# Designing a minibinder against a Bradyrhizobium DUF2489 domain-containing protein

Target sequence: MTSRRTEFAAAVLDLLDFIEEKIGEAQQDETSRIGAVGEAAGAVPVLRDRLSENEFVQANFILVLGNVIEERWAPDWWEGFAKMERMEFEQAARDLAGPEGRLAILRKIVAEAGAA

Starting binder: MSLYERQVAEARELLEQFRQSDRFAPTALEEAEKTISELERTPASNEKAQKKAAKLLAHMRKLAQ

Predicted starting complex, target first:
Amino acid sequence: MTSRRTEFAAAVLDLLDFIEEKIGEAQQDETSRIGAVGEAAGAVPVLRDRLSENEFVQANFILVLGNVIEERWAPDWWEGFAKMERMEFEQAARDLAGPEGRLAILRKIVAEAGAA
Amino acid sequence: MSLYERQVAEARELLEQFRQSDRFAPTALEEAEKTISELERTPASNEKAQKKAAKLLAHMRKLAQ
């Protein structure tokens, strides 16, 4: 029903917002980086489970993110991300959570799926 | 043609098929286009590109089913 689709989009957007928030915390405070990145990484399985509820959105996320939804990609990447040297971490954080980053692209896809 | 070049060519072919369907959002097609275009201009000797092409193609094959 229409309200279920709205609830789905809201749930996915909340997870993306949470991930972006934790990456922002990691960027602002180096002492919190490992913890904040770990919290973001913990949201990935929940996001994957929610995406399995909507084939259109799931297919588009897979196309954009490659293996991010797959277990063998997401955990390894997040572990490496937490341990990057400062300059590399800043670039990766910007690529993911910046205004033109992957999370922004995924939000746009969710909005496009809702408008369709 | 190297394995890499064949994989990138197949990914290009699949992307063009995806454009013909209504399964994919415009933003997702645009991002796939950017990725494939980058791979097309990257030398086959680039090991990071080899891995990216193989992973992308595997996902696109699944999506084409």
């Amino acid at each position: 029903m229409t309200s279920r689709r709205t609830e789905f989009a809201a749930a996915v957007l909340d997870l993306l917002d949470f991930i972006e928030e934790k990456i922002g915390e990691a960027q602002q405070d180096e002492t919190s980086r490992i913890g904040a990145v770990g919290e973001a990484a913990g949201a990935v399985p929940v996001l994957r489970d929610r995406l399995s509820e909507n084939e259109f959105v799931q297919a588009n996320f897979i196309l954009v993110l490659g293996n991010v939804i797959e277990e063998r990609w997401a955990p390894d990447w997040w572990e490496g991300f937490a341990k990057m040297e400062r300059m590399e971490f800043e670039q990766a954080a910007r690529d993911l959570a910046g205004p033109e980053g992957r999370l922004a692209i995924l939000r746009k896809i969710v909005a496009e799926a809702g408008a369709a | 043609m190297s394995l890499y070049e064949r994989q990138v060519a197949e990914a290009r072919e699949l992307l063009e098929q995806f454009r013909q369907s209504d399964r994919f959002a415009p933003t997702a097609l645009e991002e796939a286009e950017k990725t494939i275009s980058e791979l097309e201009r990257t030398p086959a000797s680039n090991e990071k590109a080899q891995k990216k092409a193989a992973k992308l193609l595997a996902h696109m094959r699944k999506l084409a089913q």

All structures and binding outcomes here are computed predictions, not measurements.

## Round 1

Is the starting binder improved by E13→R + R23→K + H59→N? Its E13 has no stable contact, R23's backbone hydrogen-bonds to target N60, and H59 rests on target I62 and G66, hydrogen-bonding to the latter's backbone.

It appears not; predicted binding worsens. R13 stays unengaged and K23 keeps the backbone bond, but N59 touches only target I62. Binder K55 picks up target N67 and E70, while binder F24 loses target A59. The lost contacts may outweigh the new ones.

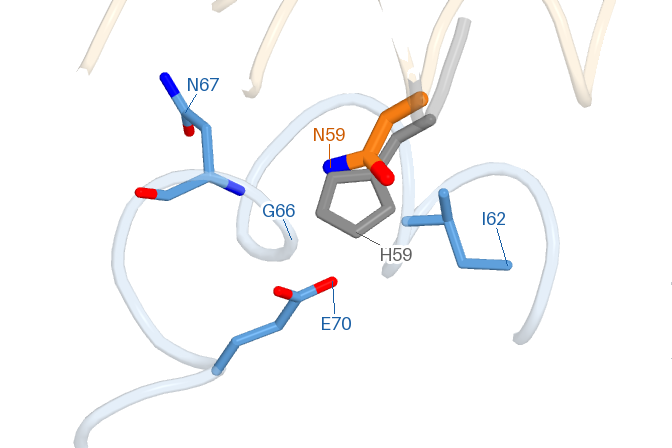
H59→N near target I62, G66 and N67, with the old side chain gray, the new one orange and target residues blue. These views use one predicted model apiece and draw its polar contacts as dashes; the text follows the consensus of the predictions, so the two can differ.

## Round 2

Is L29→W + H59→Y better, worse or the same as the baseline, where L29 grazes target L63 and H59 meets target I62 and G66?

Worse, by prediction. The variant cannot be placed reliably, so contacts offer no explanation, though two larger rings may be hard to accommodate.

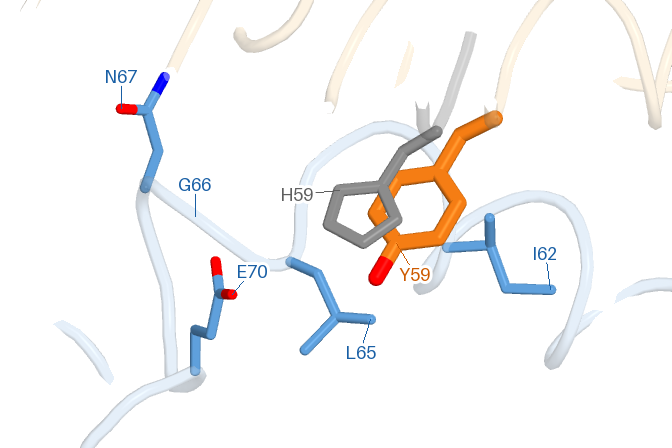
H59→Y beside target I62, G66 and E70.

## Round 3

Does A28→Y + H59→Q make a stronger binder than the baseline, where A28 nestles against target N60 and I109, and H59 against target I62 and G66?

No, it is predicted to be far weaker, with no dependable binding position. Tyrosine plausibly overfills the space that alanine fits, although Q59 may contribute.

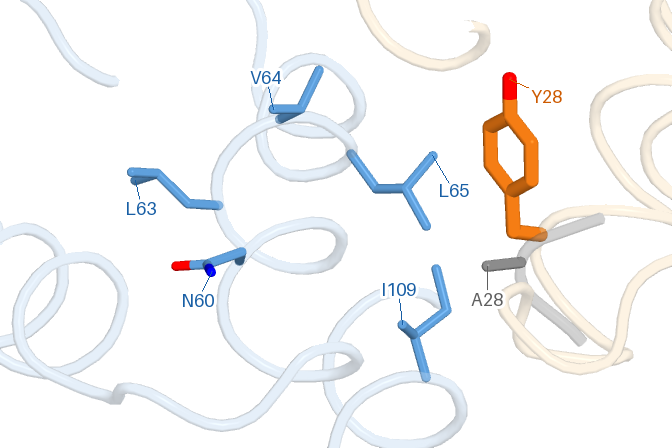
A28→Y among target N60, V64 and I109.

## Round 4

Is the binder improved by E31→K + L63→F? Its E31 forms a salt bridge with target R102 and touches target I105, and its own L63 lies against target A59, I62 and L63.

It appears not; predicted binding worsens sharply, and the complex becomes uncertain. Lysine could repel the positive target R102, and phenylalanine could crowd a patch that suits leucine.

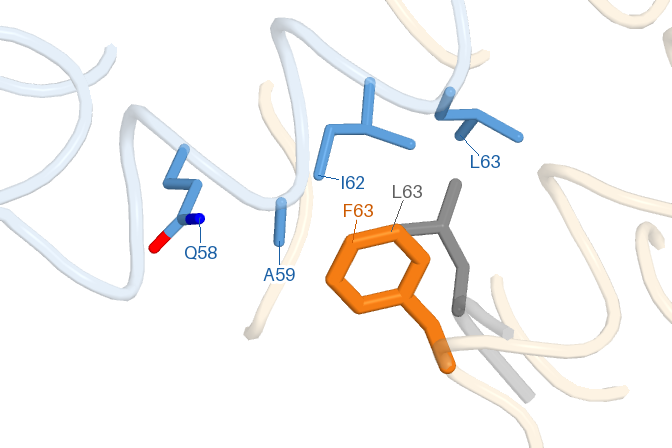
Binder L63→F facing target A59, I62 and L63.

## Round 5

Is E38→R + L56→R better, worse or the same as the baseline, where E38 makes no lasting contact and L56 only brushes target L63?

Far better, by prediction, and it becomes the baseline. R56 hydrogen-bonds to the backbone of target L63, although binder H59 loses target I62. Since R38 stays unengaged, R56 is the likelier cause: arginine is long enough to reach a backbone carbonyl and can donate a bond that leucine's side chain cannot.

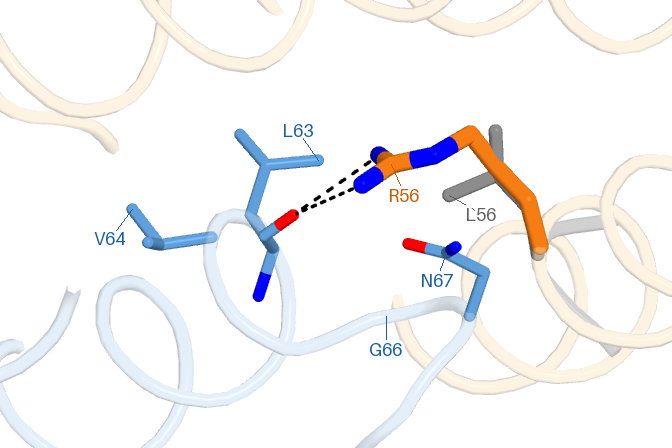
L56→R beside target L63, V64, G66 and N67.

## Round 6

Does A25→F + H59→N make a stronger binder than the baseline? There, A25 touches target E112 and bonds through its backbone to target N60, while H59 touches and hydrogen-bonds to target G66.

No, it is predicted to be about equivalent, and the baseline stays. F25 keeps the backbone bond and spreads over target F56, N60, E112 and A113. N59 still bonds to target G66 but no longer rests against it, so a gain and a loss may cancel.

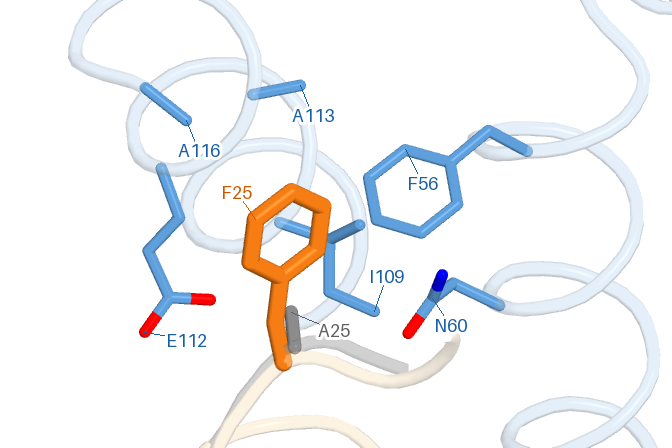
A25→F near target F56, N60, E112 and A113.

## Round 7

Is the binder improved by F24→Y + E31→N + H59→Q? In the baseline, F24 lies on target A59, N60 and L63, E31 touches target I105, and H59 bonds to target G66.

It appears not; modelled binding is much worse, and no clear arrangement emerges. Burying tyrosine's hydroxyl against a largely nonpolar patch is one possible cost, but the three effects cannot be separated.

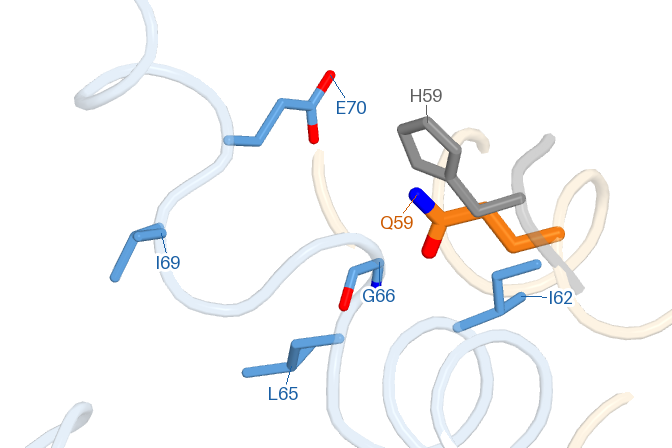
H59→Q near target I62, G66, I69 and E70.

## Round 8

Is R23→L + T27→K better, worse or the same as the baseline? R23's backbone bonds to target N60, while T27 sits against target K108 and I109 and hydrogen-bonds to target E112 through both backbone and side chain.

Far worse, by prediction, with no trustworthy placement. Lysine removes threonine's hydroxyl and brings positive charge near target K108, which may be the problem, though L23 could also matter.

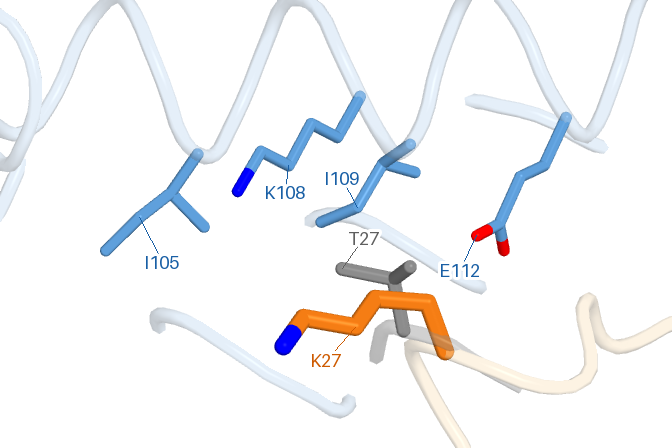
T27→K beside target K108, I109 and E112.

## Round 9

Does A25→F + N46→D make a stronger binder than the baseline, where A25 meets target N60 and E112, and N46 has no stable contact?

Yes, it is predicted to be stronger, and both substitutions carry forward. F25 again covers target F56, N60, E112 and A113 and keeps its backbone bond, while D46 stays off the interface. The ring probably helps by burying more surface, but it brought no net gain in round 6, so the accompanying substitution seems to matter too.

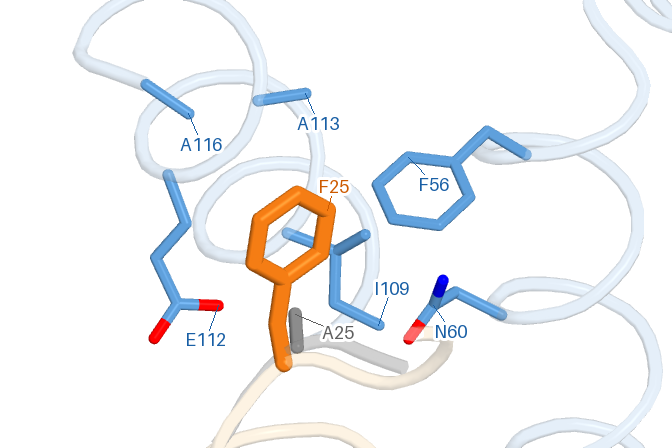
A25→F with target F56, N60, E112 and A113.

## Round 10

Is the binder improved by D22→P + R23→K + H59→N? D22 grazes target F56, R23 touches that residue and bonds to target N60, and H59 now lies against target I62, G66, I69 and E70.

It appears so; predicted binding improves, and this becomes the baseline. N59 touches target I62 and G66 and hydrogen-bonds to target N67 and the G66 backbone. K23 keeps arginine's contacts, P22 has no lasting ones, and binder F24 loses target N60. The new bonds may help, or proline may stiffen the loop. Variants with N59 brought no gain in rounds 1 and 6, so any benefit seems to depend on context.

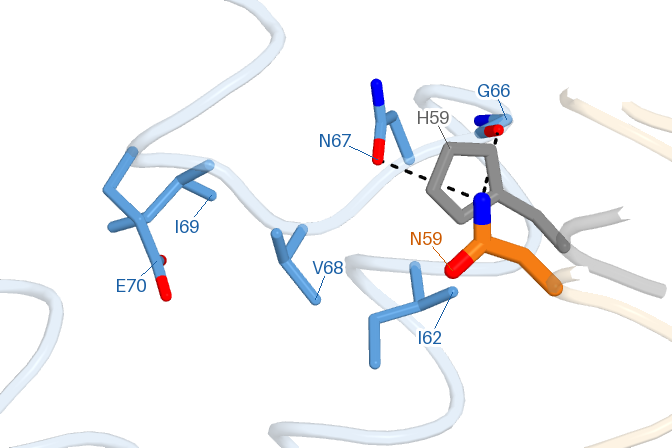
H59→N among target I62, G66, N67 and E70.

## Round 11

Is Q7→N + P22→D + F25→G better, worse or the same as the baseline, where Q7 and P22 lack stable contacts and F25 covers target N60, E112 and A113?

Far worse, by prediction. N7 and D22 stay unengaged, and G25 retains only the backbone bond to target N60. Binder P26 gains target E112, but binder E31 loses its salt bridge to target R102. Removing the ring and loosening the loop are likely causes.

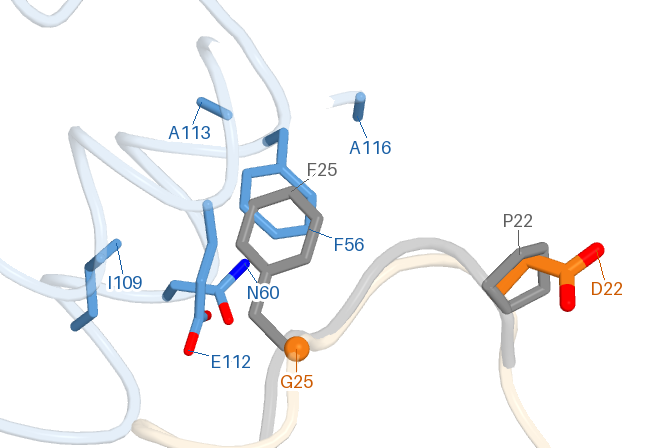
F25→G + P22→D with target F56, N60, E112 and A113.

## Round 12

Does F25→N + E31→N make a stronger binder than the baseline? F25 covers target N60, E112 and A113, while E31 touches target V64 and I105 and pairs with target R102.

No, it is predicted to be far weaker. N25 keeps the backbone bond but trades the ring's packing for a hydrogen bond to target E112, to which binder T27 loses its backbone bond. N31 keeps its packing without the salt bridge. The new polar contact apparently cannot repay these losses.

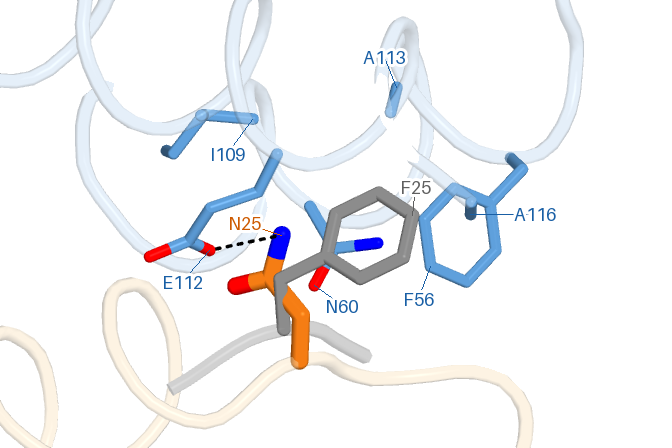
F25→N near target N60, E112 and A113.

## Round 13

Is the binder improved by K23→L + A32→Y, given that K23 meets target F56 and N60, and A32 sits against target L63?

It appears not; computed binding falls steeply, and the binder's position is unresolved. Tyrosine may be too large for position 32, though L23 was also present in round 8's drop.

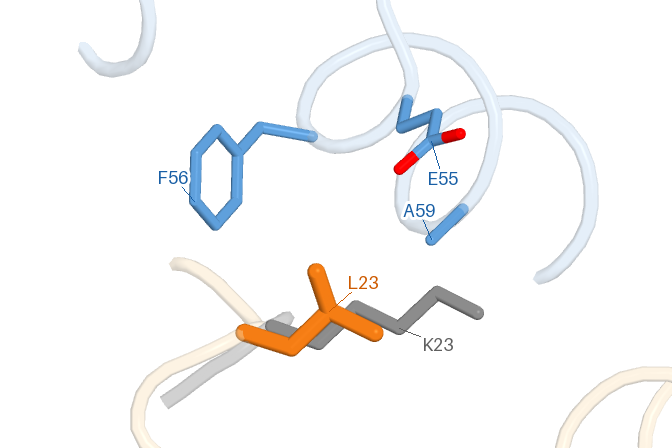
K23→L beside target E55, F56 and A59.

## Round 14

Is E31→F + R56→N + L63→Y better, worse or the same as the baseline? E31 pairs with target R102, R56 bonds to the backbones of target L63 and V64, and binder L63 touches target A59, I62 and L63.

Far worse, by prediction. F31 lies against target V64, R102 and I105 without a salt bridge, N56 merely brushes target N67, and Y63 loses target L63. Binder K55 shifts from target N67 and E71 to E70, and binder N59 loses its bond to target N67. Losing several polar anchors together probably explains much of the drop.

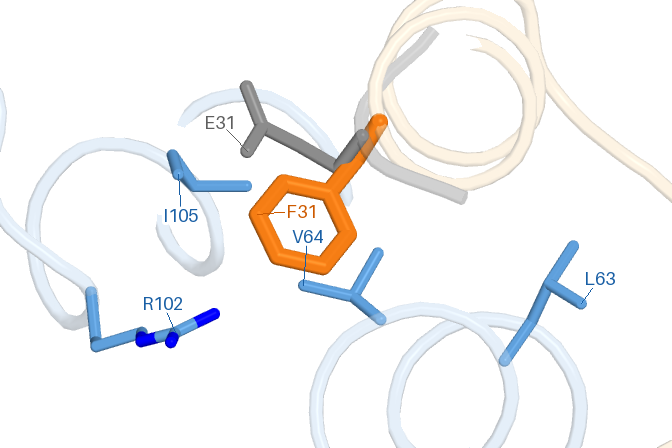
E31→F facing target V64, R102 and I105.

## Round 15

Does F25→G + K52→E + R56→M make a stronger binder than the baseline? F25 covers target N60, E112 and A113, K52 has no stable contact, and R56 bonds to target L63 and V64.

No, it is expected to be far weaker. G25 keeps only its backbone bond, E52 grazes target N67, and M56 has no lasting contact. Binder P26 gains target E112, but the salt bridges to target R102 and E71 disappear. The missing ring and arginine bonds probably both count, as methionine offers length without a donor group.

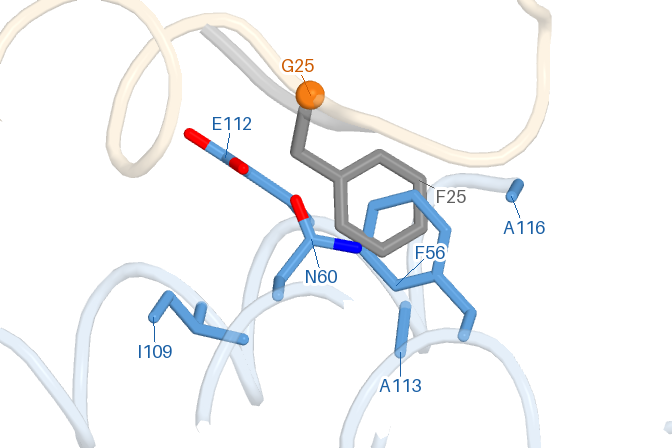
F25→G near target N60, E112 and A113.

## Round 16

Is the binder improved by F24→A + P26→D + T27→N? F24 rests on target A59 and L63, P26 grazes target E112, and T27 engages target K108, I109 and E112.

It appears not; predicted binding is much worse, with no reliable complex. Alanine may leave a hydrophobic gap, aspartate may repel target E112, and asparagine may not reproduce threonine's bonds.

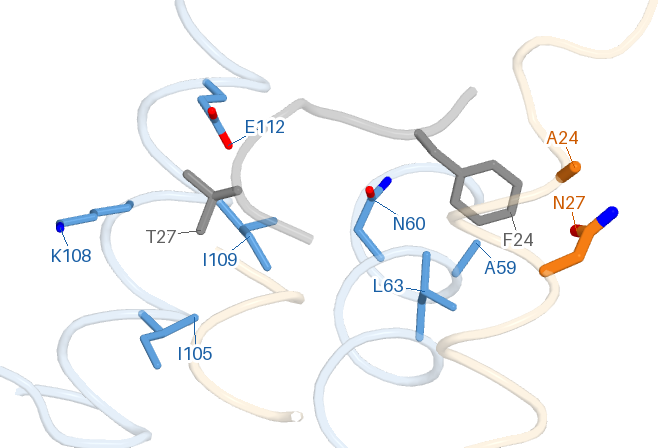
T27→N + F24→A, laid onto the baseline's pose, with target A59, L63, I109 and E112.

## Round 17

Is F25→M + T27→S + A28→K better, worse or the same as the baseline? F25 covers target N60, E112 and A113, T27 engages target K108, I109 and E112, and A28 touches target N60 and I109.

Far worse, by prediction. M25 touches target F56, N60, I109 and E112, and K28 meets target N60, V64 and I109, but S27 disengages. Binder L29 gains target L63, while binder E31 loses target R102 and I105, and binder N59 its bond to target N67. Lysine may wedge the binder's second helix away, and serine lacks threonine's methyl group for packing.

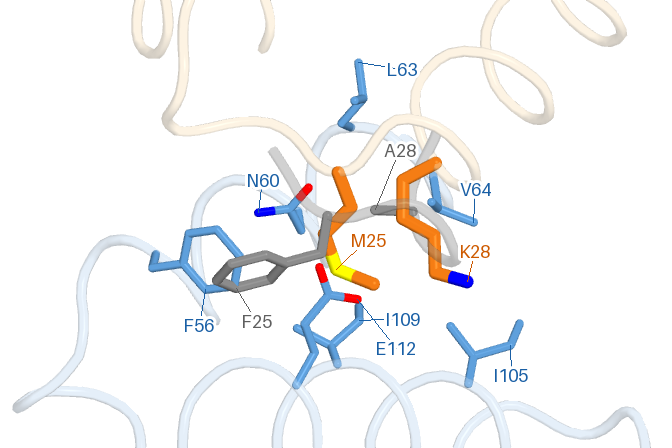
F25→M + A28→K among target F56, N60, V64 and I109.

## Round 18

Does F24→Y + A28→I make a stronger binder than the baseline, where F24 rests on target A59 and L63, and A28 on target N60 and I109?

No, it is predicted to be far weaker, and its placement is uncertain. Both substitutions add bulk at apparently snug sites, so either could be responsible.

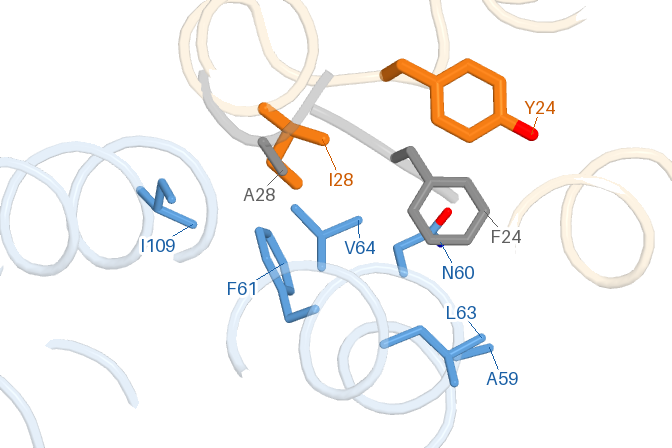
A28→I + F24→Y near target A59, N60, L63 and I109.

## What does this target want from a binder?

The best design comes from round 10 and carries D22→P + R23→K + A25→F + E38→R + N46→D + L56→R + H59→N. Its interface is modelled with confidence, and it is predicted to bind far better than the start.

Final binder: MSLYERQVAEARELLEQFRQSPKFFPTALEEAEKTISRLERTPASDEKAQKKAAKRLANMRKLAQ

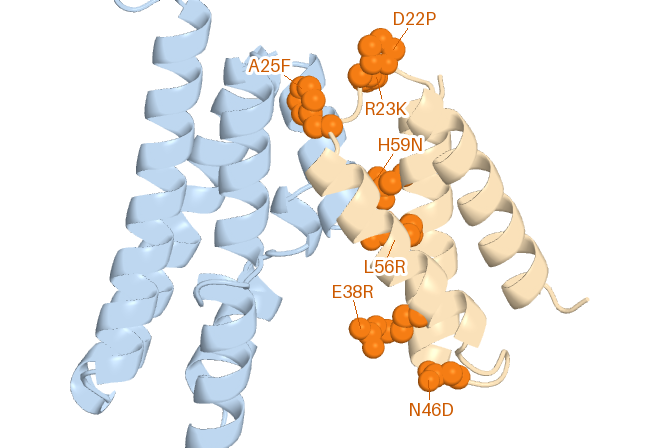
The final complex, with the target pale blue, the binder pale orange and the substituted side chains as orange spheres.

The predictions favor a nonpolar core of binder F18, F24, A32, M60 and L63 around target L63. Beside it, they favor backbone bonds from binder positions 23 and 25 to target N60, an aromatic ring at 25 over target E112 and A113, threonine at 27 bonding to target E112, and a small alanine at 28.

Around that core, they favor well-placed polar groups: glutamate at binder position 31 for target R102, lysine at 55 for target E71, and arginine at 56 for the backbones of target L63 and V64. Asparagine at 59 suits target G66 and N67 in the final context.

The predictions disfavor variants that enlarge binder positions 24, 28, 32 or 63, strip the rings from 24 or 25, put leucine at 23, or replace T27, E31 or R56. Every substitution was tried alongside others, so these preferences remain inferences.